The target was thiamine biosynthesis protein ThiS from Bacteroidota: MITVNLNQEQYQLNNESSVQDFINHIQVSSNGIAIAINQQIISKANWNKQKLQNGDSILIIKATQGG

The starting antibody Fv, numbered sequentially along each chain, was: VH: QVQLVQSGAEVKKPGASVKVSCKASGYTFTGATLHWVRQAPGQGLEWMGYINPGTGNAKYAQNFQDRVTMTRDTSISTAYMELSRLRSDDTAVYYCARLEIIDVDSYRDYWGQGTTVTVSS VL: DIVMSQSPSSLSASVGDRVTITCKSSQSILLEEIGRVALAWYQQKPGKSPKLLIYWGSNRMSGVPDRFSGSGSGTDFTLTISSLQPEDFATYYCQQRYSNYTFGQGTKLEIK

Modelled complex:
């Protein structure tokens, strides 16, 4: 299991979880969002390939404010 | 009241190594990535890499990959950048910085005061 | 590595002039899903740390005068200062924040 941080909340995920697996886990719409891991942008084309590590800080950047 | 306080100026000979420290305060040290950026006299800013202080993992710019090591000591909230096999063109001011994307509405920066490293024979 | 190519390397201008500084990335830094470019502009005065002026390509940081504006798309970006003031004579850098936070070479803006 690995622990990742989104904002002030922690999430437990299986080892080898991808960015896409995390988005599916929290059930956030994938339209109109960008993802940064430790302040590095991960393009949508790489969400299935990018593995998360224990302690990663995740930022979800939404196109619309209030979303 | 985030502060990044760096170690003092260094004078080194070619072939030596230098290790610059960056002490963080005013935030949770392990919660933010720290970048290292240098600037040679009269020259531009050059990104050297970053460290994740929580994990100790670092990523280096290609130009520095074989000479730079970035580490940290979480017990004293301090990050380090070590550059080996120094050359005269490594003479520069070395900065540590938090360079953050916050959201679609903001970025946020905090910069150390810089550490002058002079490499001369 | 994303290379940021900045021009001109130096520029002489007078108070009241409009100036334009350009920056080109070696590949797109557009986040298409949110319609934003991962580009920052910095101002640096001698002996000081760089100051962030513009984020997301065109957004001014708090306290930055509205005579500073950023624009561009994908790979081609500009910083415009619409009416130069004495405090604007400095060196300006673009920076991409898409991958491995690289900088342009800088543009030194000097008084004519």
């Amino acid at each position: 299991m690995i622990t990742v941080n989104l904002n002030q909340e922690q999430y437990q995920l299986n080892n080898e979880s991808s960015v896409q697996d995390f988005i599916n886990h929290i059930q956030v719409s994938s339209n109109g969002i960008a993802i940064a891991i430790n302040q590095q942008i991960i393009s949508k084309a790489n969400w299935n390939k990018q593995k998360l590590q224990n302690g990663d800080s995740i930022l979800i950047i939404k196109a619309t404010q209030g979303g | 009241q985030v502060q990044l306080v760096q170690s003092g100026a260094e004078v080194k000979k070619p072939g030596a190594s230098v290790k610059v420290s960056c002490k963080a305060s005013g935030y949770t040290f392990t919660g933010a990535t720290l970048h290292w950026v240098r600037q040679a006299p009269g020259q531009g800013l050059e990104w050297m890499g970053y460290i994740n202080p929580g994990t100790g993992n670092a990523k280096y710019a290609q130009n520095f990959q074989d000479r730079v090591t970035m580490t940290r000591d979480t017990s004293i909230s301090t990050a380090y950048m070590e550059l080996s096999r120094l050359r005269s063109d490594d003479t520069a001011v070395y900065y540590c910085a938090r360079l953050e994307i916050i959201d679609v509405d903001s970025y946020r920066d905090y910069w150390g005061q810089g550490t002058t490293v002079t490499v001369s024979s | 590595d994303i290379v940021m190519s900045q021009s001109p390397s130096s520029l002489s201008a007078s108070v009241g002039d409009r100036v334009t500084i350009t920056c080109k990335s070696s590949q797109s830094i557009l986040l298409e899903e949110i319609g934003r470019v991962a580009l920052a502009w910095y101002q640096q005065k001698p002996g000081k740390s760089p100051k962030l002026l513009i984020y997301w390509g065109s957004n001014r940081m708090s306290g930055v005068p509205d005579r500073f504006s950023g624009s561009g798309s994908g790979t081609d970006f500009t910083l415009t200062i619409s009416s130069l003031q004495p405090e604007d004579f400095a060196t300006y850098y673009c920076q991409q924040r898409y991958s491995n936070y690289t900088f342009g070479q800088g543009t030194k803006l000097e008084i004519k």

Every structure and binding outcome here was predicted by computation, and none was measured.

## Trial 1

The swaps were heavy-chain G to H at position 31, and light-chain W to F at position 56 and S to L at position 99. W56 rested on target I61, while G31 and S99 grazed target S57 and Q40, respectively. For this combination, predicted binding was worse than for the starting design, which remained the reference.

F56 still met target I61 and H31 found no stable partner. Heavy-chain D105 lost its hydrogen bond to target Q65, but the contacts identified no clear cause.

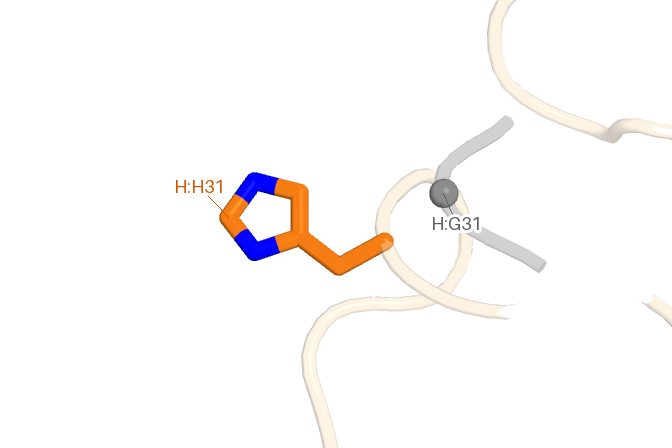
Heavy-chain G to H at position 31, with the old side chain gray and the new orange; target residues, blue in close-ups, were too distant to draw. In every panel, a dashed line is a polar contact in that particular model; the text counts only contacts that most of the models share.

## Trial 2

Heavy-chain T to Y at position 33 accompanied light-chain Y to H at position 101. T33 brushed target N38, and Y101 lay against target Q39, hydrogen-bonding to its backbone. Once both were introduced, the predicted interaction persisted about unaltered, and the reference stayed.

Y33 hydrogen-bonded to target N38 and packed against it and Q39, whereas the shorter H101 scarcely reached Q39. A gain may have offset a loss.

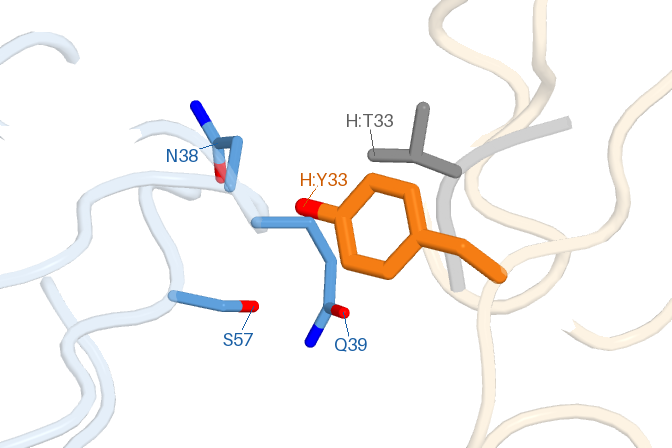
Heavy-chain T to Y at position 33, with target N38, Q39 and S57.

## Trial 3

Heavy-chain I to W at position 102 and D to S at position 105 joined light-chain I to M at position 34. I102 grazed target L59, D105 hydrogen-bonded to target Q65, and I34 nestled among target I33, A34, I61 and A63. With these swaps aboard, predicted affinity fell sharply.

S105 lost steady contact, W102 only skimmed target I61, and M34 missed target I33. Flexible methionine may have fitted that hydrophobic patch less well than branched isoleucine.

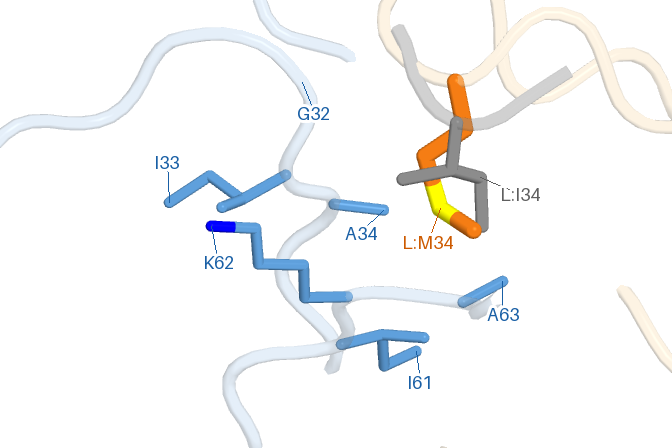
Light-chain I to M at position 34, with target I33, A34, I61 and A63.

## Trial 4

This trial combined heavy-chain V to P at position 104 with light-chain L to I at position 31 and E to D at position 33. V104 touched target I61, L31 touched target A34 and I41, and E33 touched target K44. The predicted consequence was much worse binding.

P104 left target I61 and I31 left target A34, although D33 gained a hydrogen bond to the backbone of target K44. Proline's rigidity or aspartate's shorter reach may have been costly; neither was tested alone.

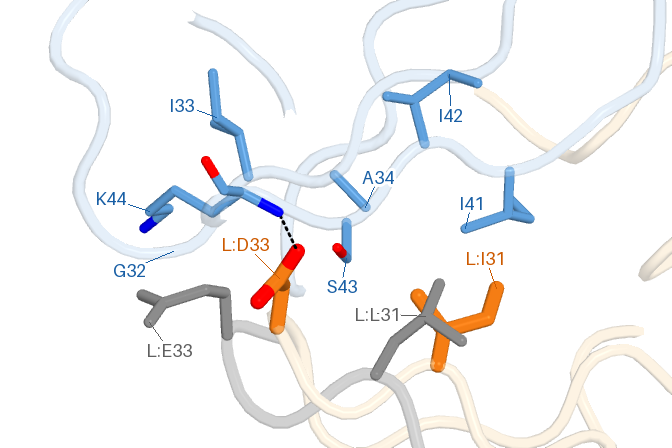
Light-chain E to D at position 33 and L to I at position 31, with target A34, I41 and K44.

## Trial 5

Heavy-chain E to L at position 100 came with light-chain Y to F at position 101. Both old residues leaned on target Q39, and Y101 also hydrogen-bonded to its backbone. Once the pair was in place, the modelled interaction weakened.

L100 hardly met target Q39, while F101 kept its packing but lacked the hydroxyl for the hydrogen bond. That loss plausibly mattered, with less to compensate than in trial 2.

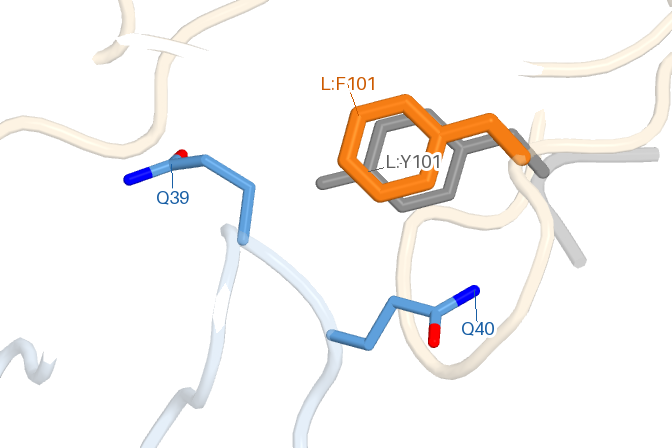
Light-chain Y to F at position 101, with target Q39 and Q40.

## Trial 6

Both swaps were in the light chain: E to F at position 33 and Y to V at position 98. E33 lay against target K44, and Y98 against target I41. When the binder carried them, its expected affinity dropped steeply.

The complex could not be modelled reliably, so no new contacts could be read. Removing either an acid beside lysine or a broad ring against isoleucine could have contributed.

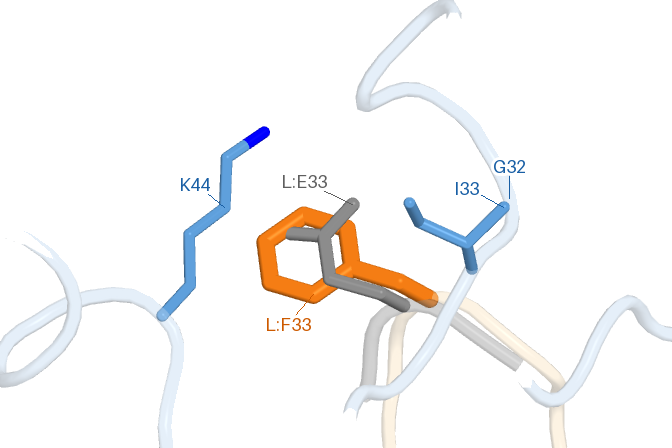
Light-chain E to F at position 33, with target G32, I33 and K44.

## Trial 7

Heavy-chain E to Y at position 100 and I to V at position 101 accompanied light-chain R to H at position 97. E100 touched target Q39, while I101 hydrogen-bonded to it through the binder's backbone and covered target I41 and L59. R97 grazed target I41. For this set, the prediction was far poorer binding.

No dependable placement on the target emerged, leaving the cause unresolved.

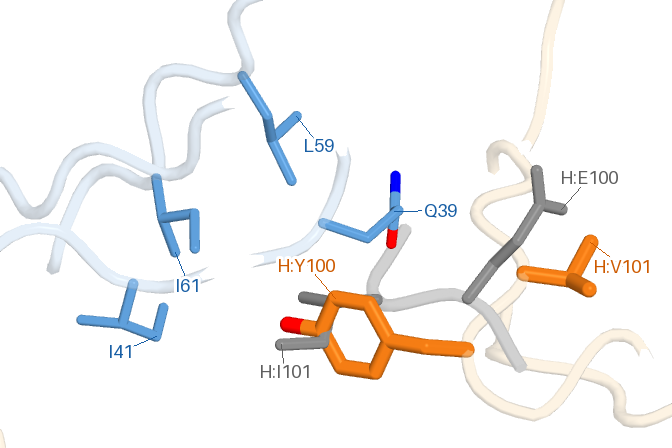
Heavy-chain I to V at position 101 and E to Y at position 100, laid onto the reference pose, with target Q39, I41, L59 and I61.

## Trial 8

The heavy-chain swaps were T to N at position 55 and E to Q at position 100. T55 brushed target N54, and E100 rested on target Q39. Once they were introduced, the predicted interaction strengthened, and this design became the reference.

N55 hydrogen-bonded to the backbone of target N54 and packed against target G55, while Q100 only skimmed target Q39. Heavy-chain T33 settled against target N38, and light-chain S99 hydrogen-bonded to target Q40. Asparagine's amide probably suited the exposed loop backbone, though removing glutamate's charge could also have helped. The bond from heavy-chain D105 to target Q65 disappeared, suggesting it was dispensable.

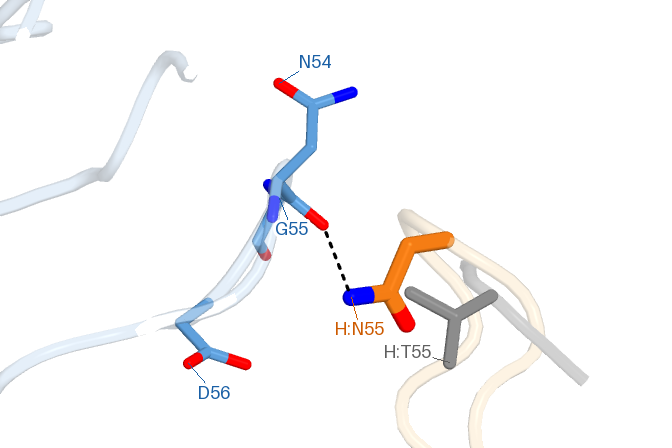
Heavy-chain T to N at position 55, with target N54, G55 and D56.

## Trial 9

The heavy chain received T to V at position 33, I to V at position 102 and Y to M at position 107. T33 touched target N38, I102 grazed target L59, and Y107 had no stable target partner. With these swaps, computed affinity rose, and all three entered the reference.

V33 packed against both target N38 and Q39, and heavy-chain I101 gained contact with target I61. V102 and M107 added no contacts. Replacing threonine's hydroxyl with a methyl may have improved packing, but its share was not isolated.

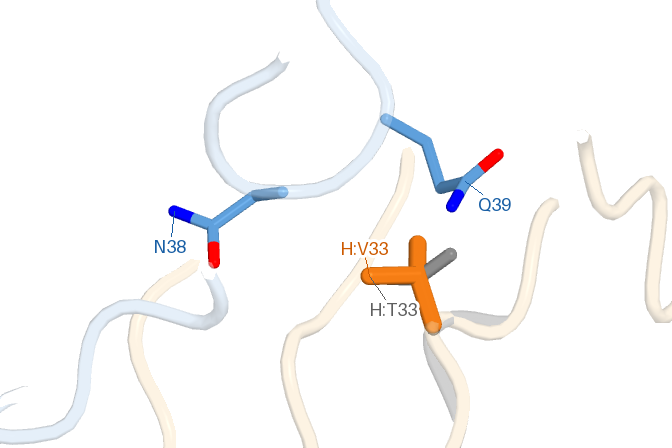
Heavy-chain T to V at position 33, with target N38 and Q39.

## Trial 10

Heavy-chain D to Y at position 103 and V to L at position 104 joined light-chain Y to T at position 98. D103 skimmed target I61, and V104 met target A63. Y98 held target I41 through packing and a hydrogen bond between their backbones. The modelled consequence was a large loss of binding.

The pose was too uncertain to interpret. As in trial 6, a small branched residue had replaced light-chain Y98, making that swap a suspect.

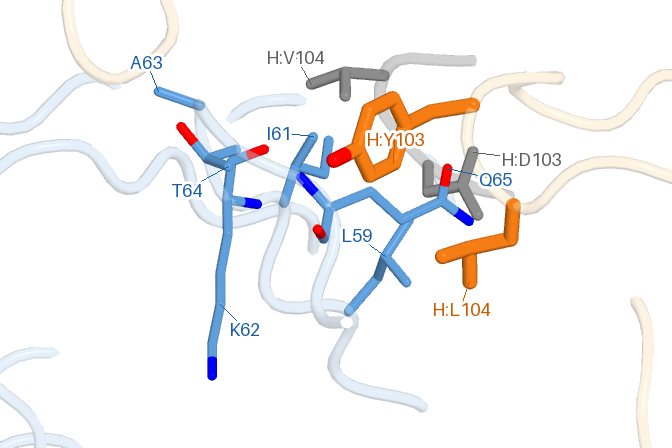
Heavy-chain V to L at position 104 and D to Y at position 103, laid onto the reference pose, with target I61, K62 and A63.

## Trial 11

Heavy-chain K to E at position 59 was paired with light-chain N to S at position 100. K59 brushed target Q40, to which N100 made a backbone hydrogen bond. Once both were made, the predicted interaction weakened greatly.

E59 remained marginal, S100 lost steady contact, and light-chain S99 also lost its hydrogen bond to target Q40. A shifted loop may have released Q40, although the charge reversal could have contributed.

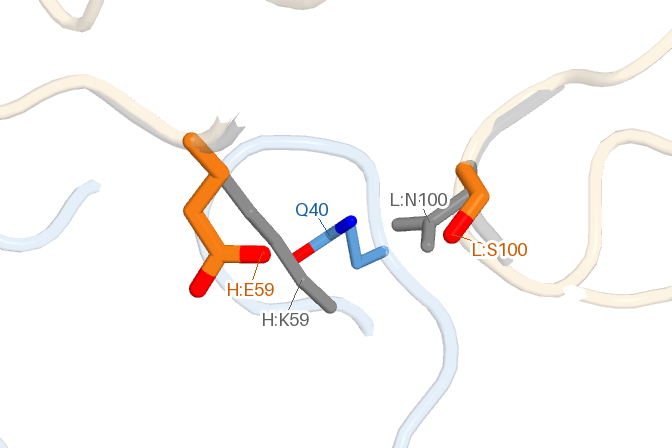
Heavy-chain K to E at position 59 and light-chain N to S at position 100, with target Q40.

## Trial 12

Heavy-chain I to V at position 101 and V to A at position 102 came with light-chain Y to M at position 98. I101 bonded to target Q39 and covered target L59 and I61, V102 grazed target L59, and Y98 held target I41. When the binder carried all three, its expected affinity fell.

V101 kept its backbone bond but packed against target Q39 and I41 instead. A102 reached target I61, and M98 preserved tyrosine's contacts. Uncovering target L59 may have hurt, as may a lost hydrogen bond from light-chain Y101 to target Q39.

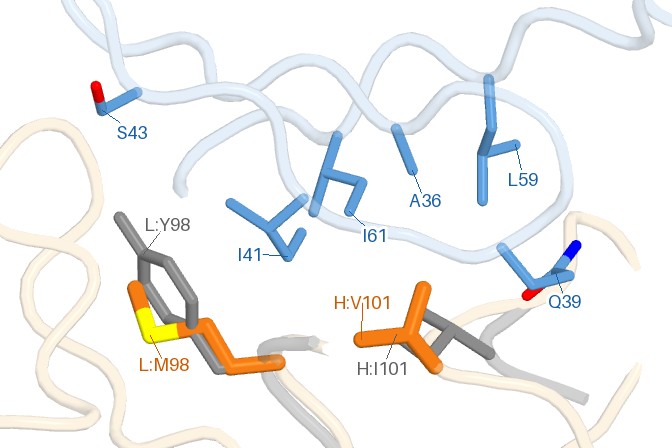
Heavy-chain I to V at position 101 and light-chain Y to M at position 98, with target Q39, I41, L59 and I61.

## Trial 13

Heavy-chain G to N at position 54 accompanied light-chain L to I at position 31 and N to G at position 100. G54 had no lasting target contact, L31 touched target A34 and I41, and N100 made a backbone hydrogen bond to target Q40. For this trio, predicted binding improved, and it was carried into the reference.

Heavy-chain N54 hydrogen-bonded to the backbone of target G55, a plausible gain. G100 kept the backbone bond, which needed no side chain, and I31 retained only target I41. Because I31 also appeared in trial 4, that earlier loss had not ruled out every swap involved.

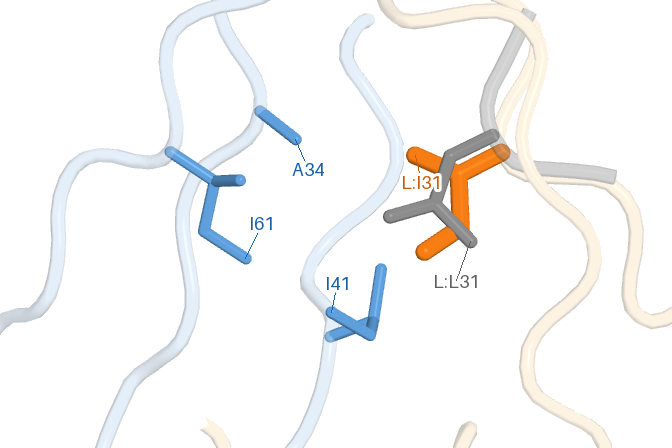
Light-chain L to I at position 31, with target A34, I41 and I61.

## Trial 14

Heavy-chain L to N at position 99 joined light-chain Y to M at position 98 and Y to Q at position 101. L99 grazed target Q39, Y98 held target I41, and Y101 hydrogen-bonded to both backbone and side chain of target Q39. Once these were introduced, the computed interaction became far weaker.

N99 stayed marginal, M98 packed against target I41 without the backbone bond, and Q101 lost steady contact. Glutamine, though polar, probably could not replace tyrosine's reach and flat surface.

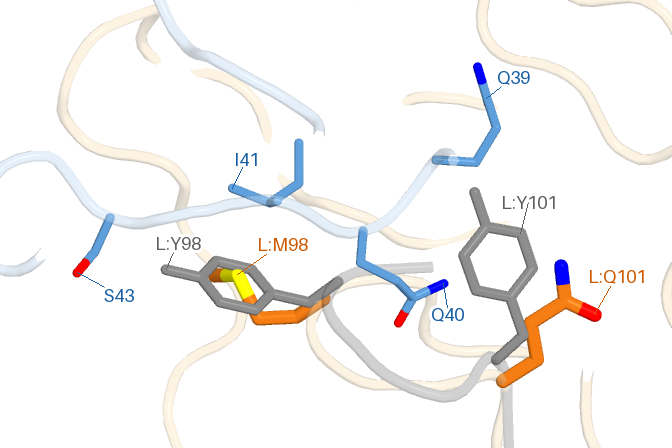
Light-chain Y to M at position 98 and Y to Q at position 101, with target Q39, Q40 and I41.

## Trial 15

Heavy-chain N to H at position 52 and L to V at position 99 came with light-chain I to L at position 34. N52 hydrogen-bonded to target N38 and G55, L99 brushed target Q39, and I34 sat among target I33, A34, I61 and A63. With these swaps, predicted affinity fell steeply.

H52 kept those bonds and added one to target S57, and V99 remained marginal. However, L34 missed target I33, heavy-chain Y50 left target Q40, and light-chain Y98 released target I41. These losses apparently outweighed the added bond.

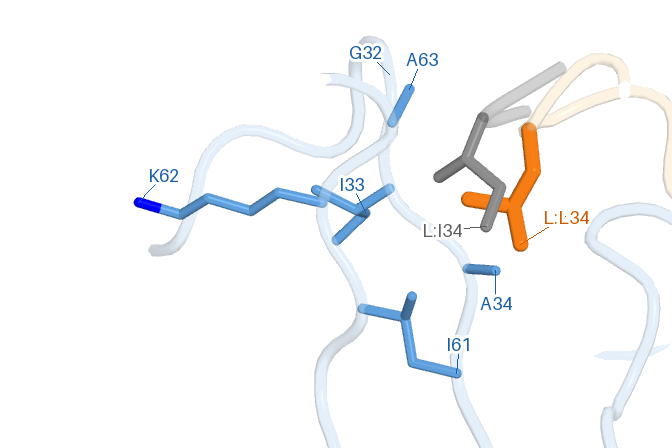
Light-chain I to L at position 34, with target I33, A34, I61 and A63.

## Trial 16

Heavy-chain Y to T at position 50 and I to N at position 101 accompanied light-chain E to D at position 33. Y50 covered target N38 and Q40, I101 engaged target Q39, L59 and I61, and E33 hydrogen-bonded to the backbone of target K44. The predicted result was much worse binding.

T50 and N101 kept only glancing contacts, while D33 traded its hydrogen bond for a salt bridge with target K44. That charge pair probably could not repay the lost aromatic and hydrophobic packing.

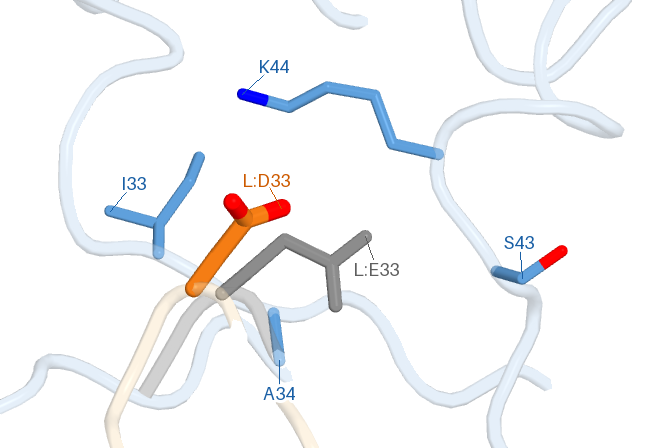
Light-chain E to D at position 33, with target A34, S43 and K44.

## Trial 17

The light-chain swaps were I to F at position 34 and Y to Q at position 98. I34 contacted target I33, A34, I61 and A63, and Y98 held target I41. Once both were present, the modelled interaction weakened sharply.

F34 gained target K62 but, like methionine and leucine before it, missed target I33. Q98 lost the packing and backbone bond with target I41. Poorer shape matching at either site was a likely cause.

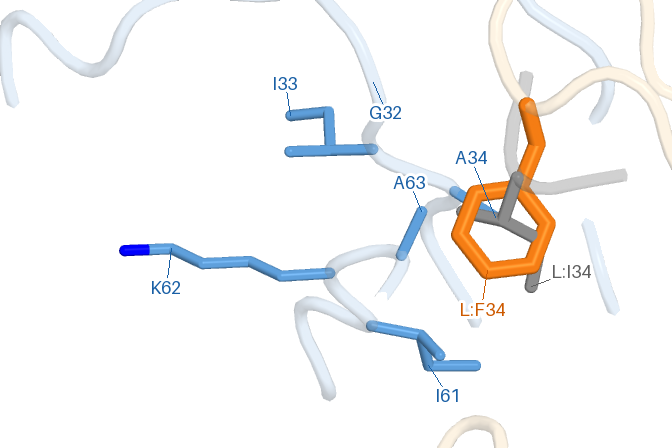
Light-chain I to F at position 34, with target I33, A34, I61, K62 and A63.

## Trial 18

The heavy chain took N to I at position 57 and V to R at position 104. N57 grazed target Q53, and V104 skimmed target I61, K62 and A63. When the binder carried this pair, its predicted affinity fell, and the reference stayed.

I57 packed against target Q53, but R104 found no stable partner. Heavy-chain I101 left target L59, and light-chain Y101 lost a bond to target Q39. Long, charged arginine may have unsettled the loop beside a largely hydrophobic surface.

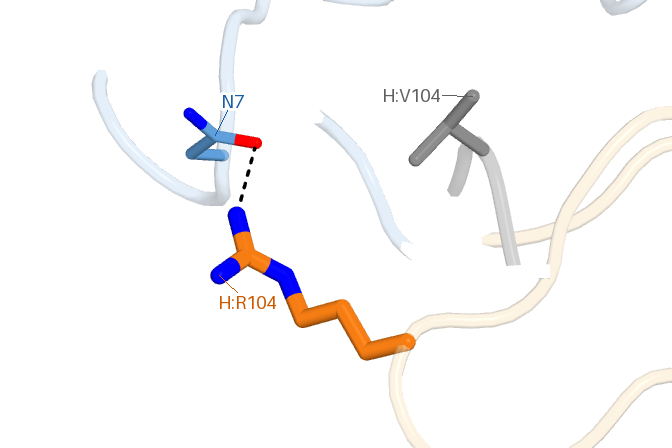
Heavy-chain V to R at position 104, with the reference binder laid onto the new pose, beside target N7.

## What the predictions favored

The best design came from trial 13 and combined the swaps of trials 8, 9 and 13. It was predicted to bind far better than the start, with a confidently modelled interface.

Its sequence was: VH: QVQLVQSGAEVKKPGASVKVSCKASGYTFTGAVLHWVRQAPGQGLEWMGYINPNNGNAKYAQNFQDRVTMTRDTSISTAYMELSRLRSDDTAVYYCARLQIVDVDSMRDYWGQGTTVTVSS VL: DIVMSQSPSSLSASVGDRVTITCKSSQSILIEEIGRVALAWYQQKPGKSPKLLIYWGSNRMSGVPDRFSGSGSGTDFTLTISSLQPEDFATYYCQQRYSGYTFGQGTKLEIK

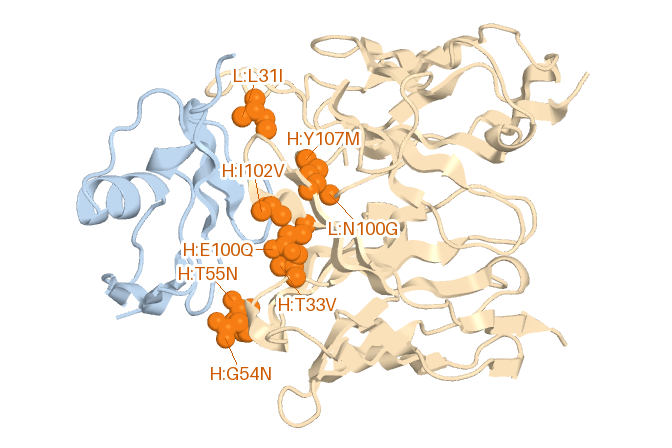
The whole final complex, with the target pale blue, the binder pale orange and side chains differing from the start as orange spheres.

The predictions favored a close grip on the target loop from N38 to I41. Light-chain Y98 and Y101 supplied rings and hydrogen bonds at target I41 and Q39, and light-chain G100 preserved a backbone bond to target Q40. Compact heavy-chain V33 and aromatic Y50 packed alongside.

On the hydrophobic strands, they favored isoleucine at heavy-chain position 101, against target L59 and I61, and at light-chain position 34, against target I33, A34, I61 and A63. At the polar margins, they favored heavy-chain asparagines at positions 52, 54 and 55 for the backbone of target N54 and G55, and light-chain E33 beside target K44.

Since swaps always came in groups, these preferences remained inferences. The changes to avoid were those that accompanied weaker predicted binding: removing the interface tyrosines, reshaping those two isoleucines, releasing target Q40, or putting proline or a larger residue at heavy-chain position 104.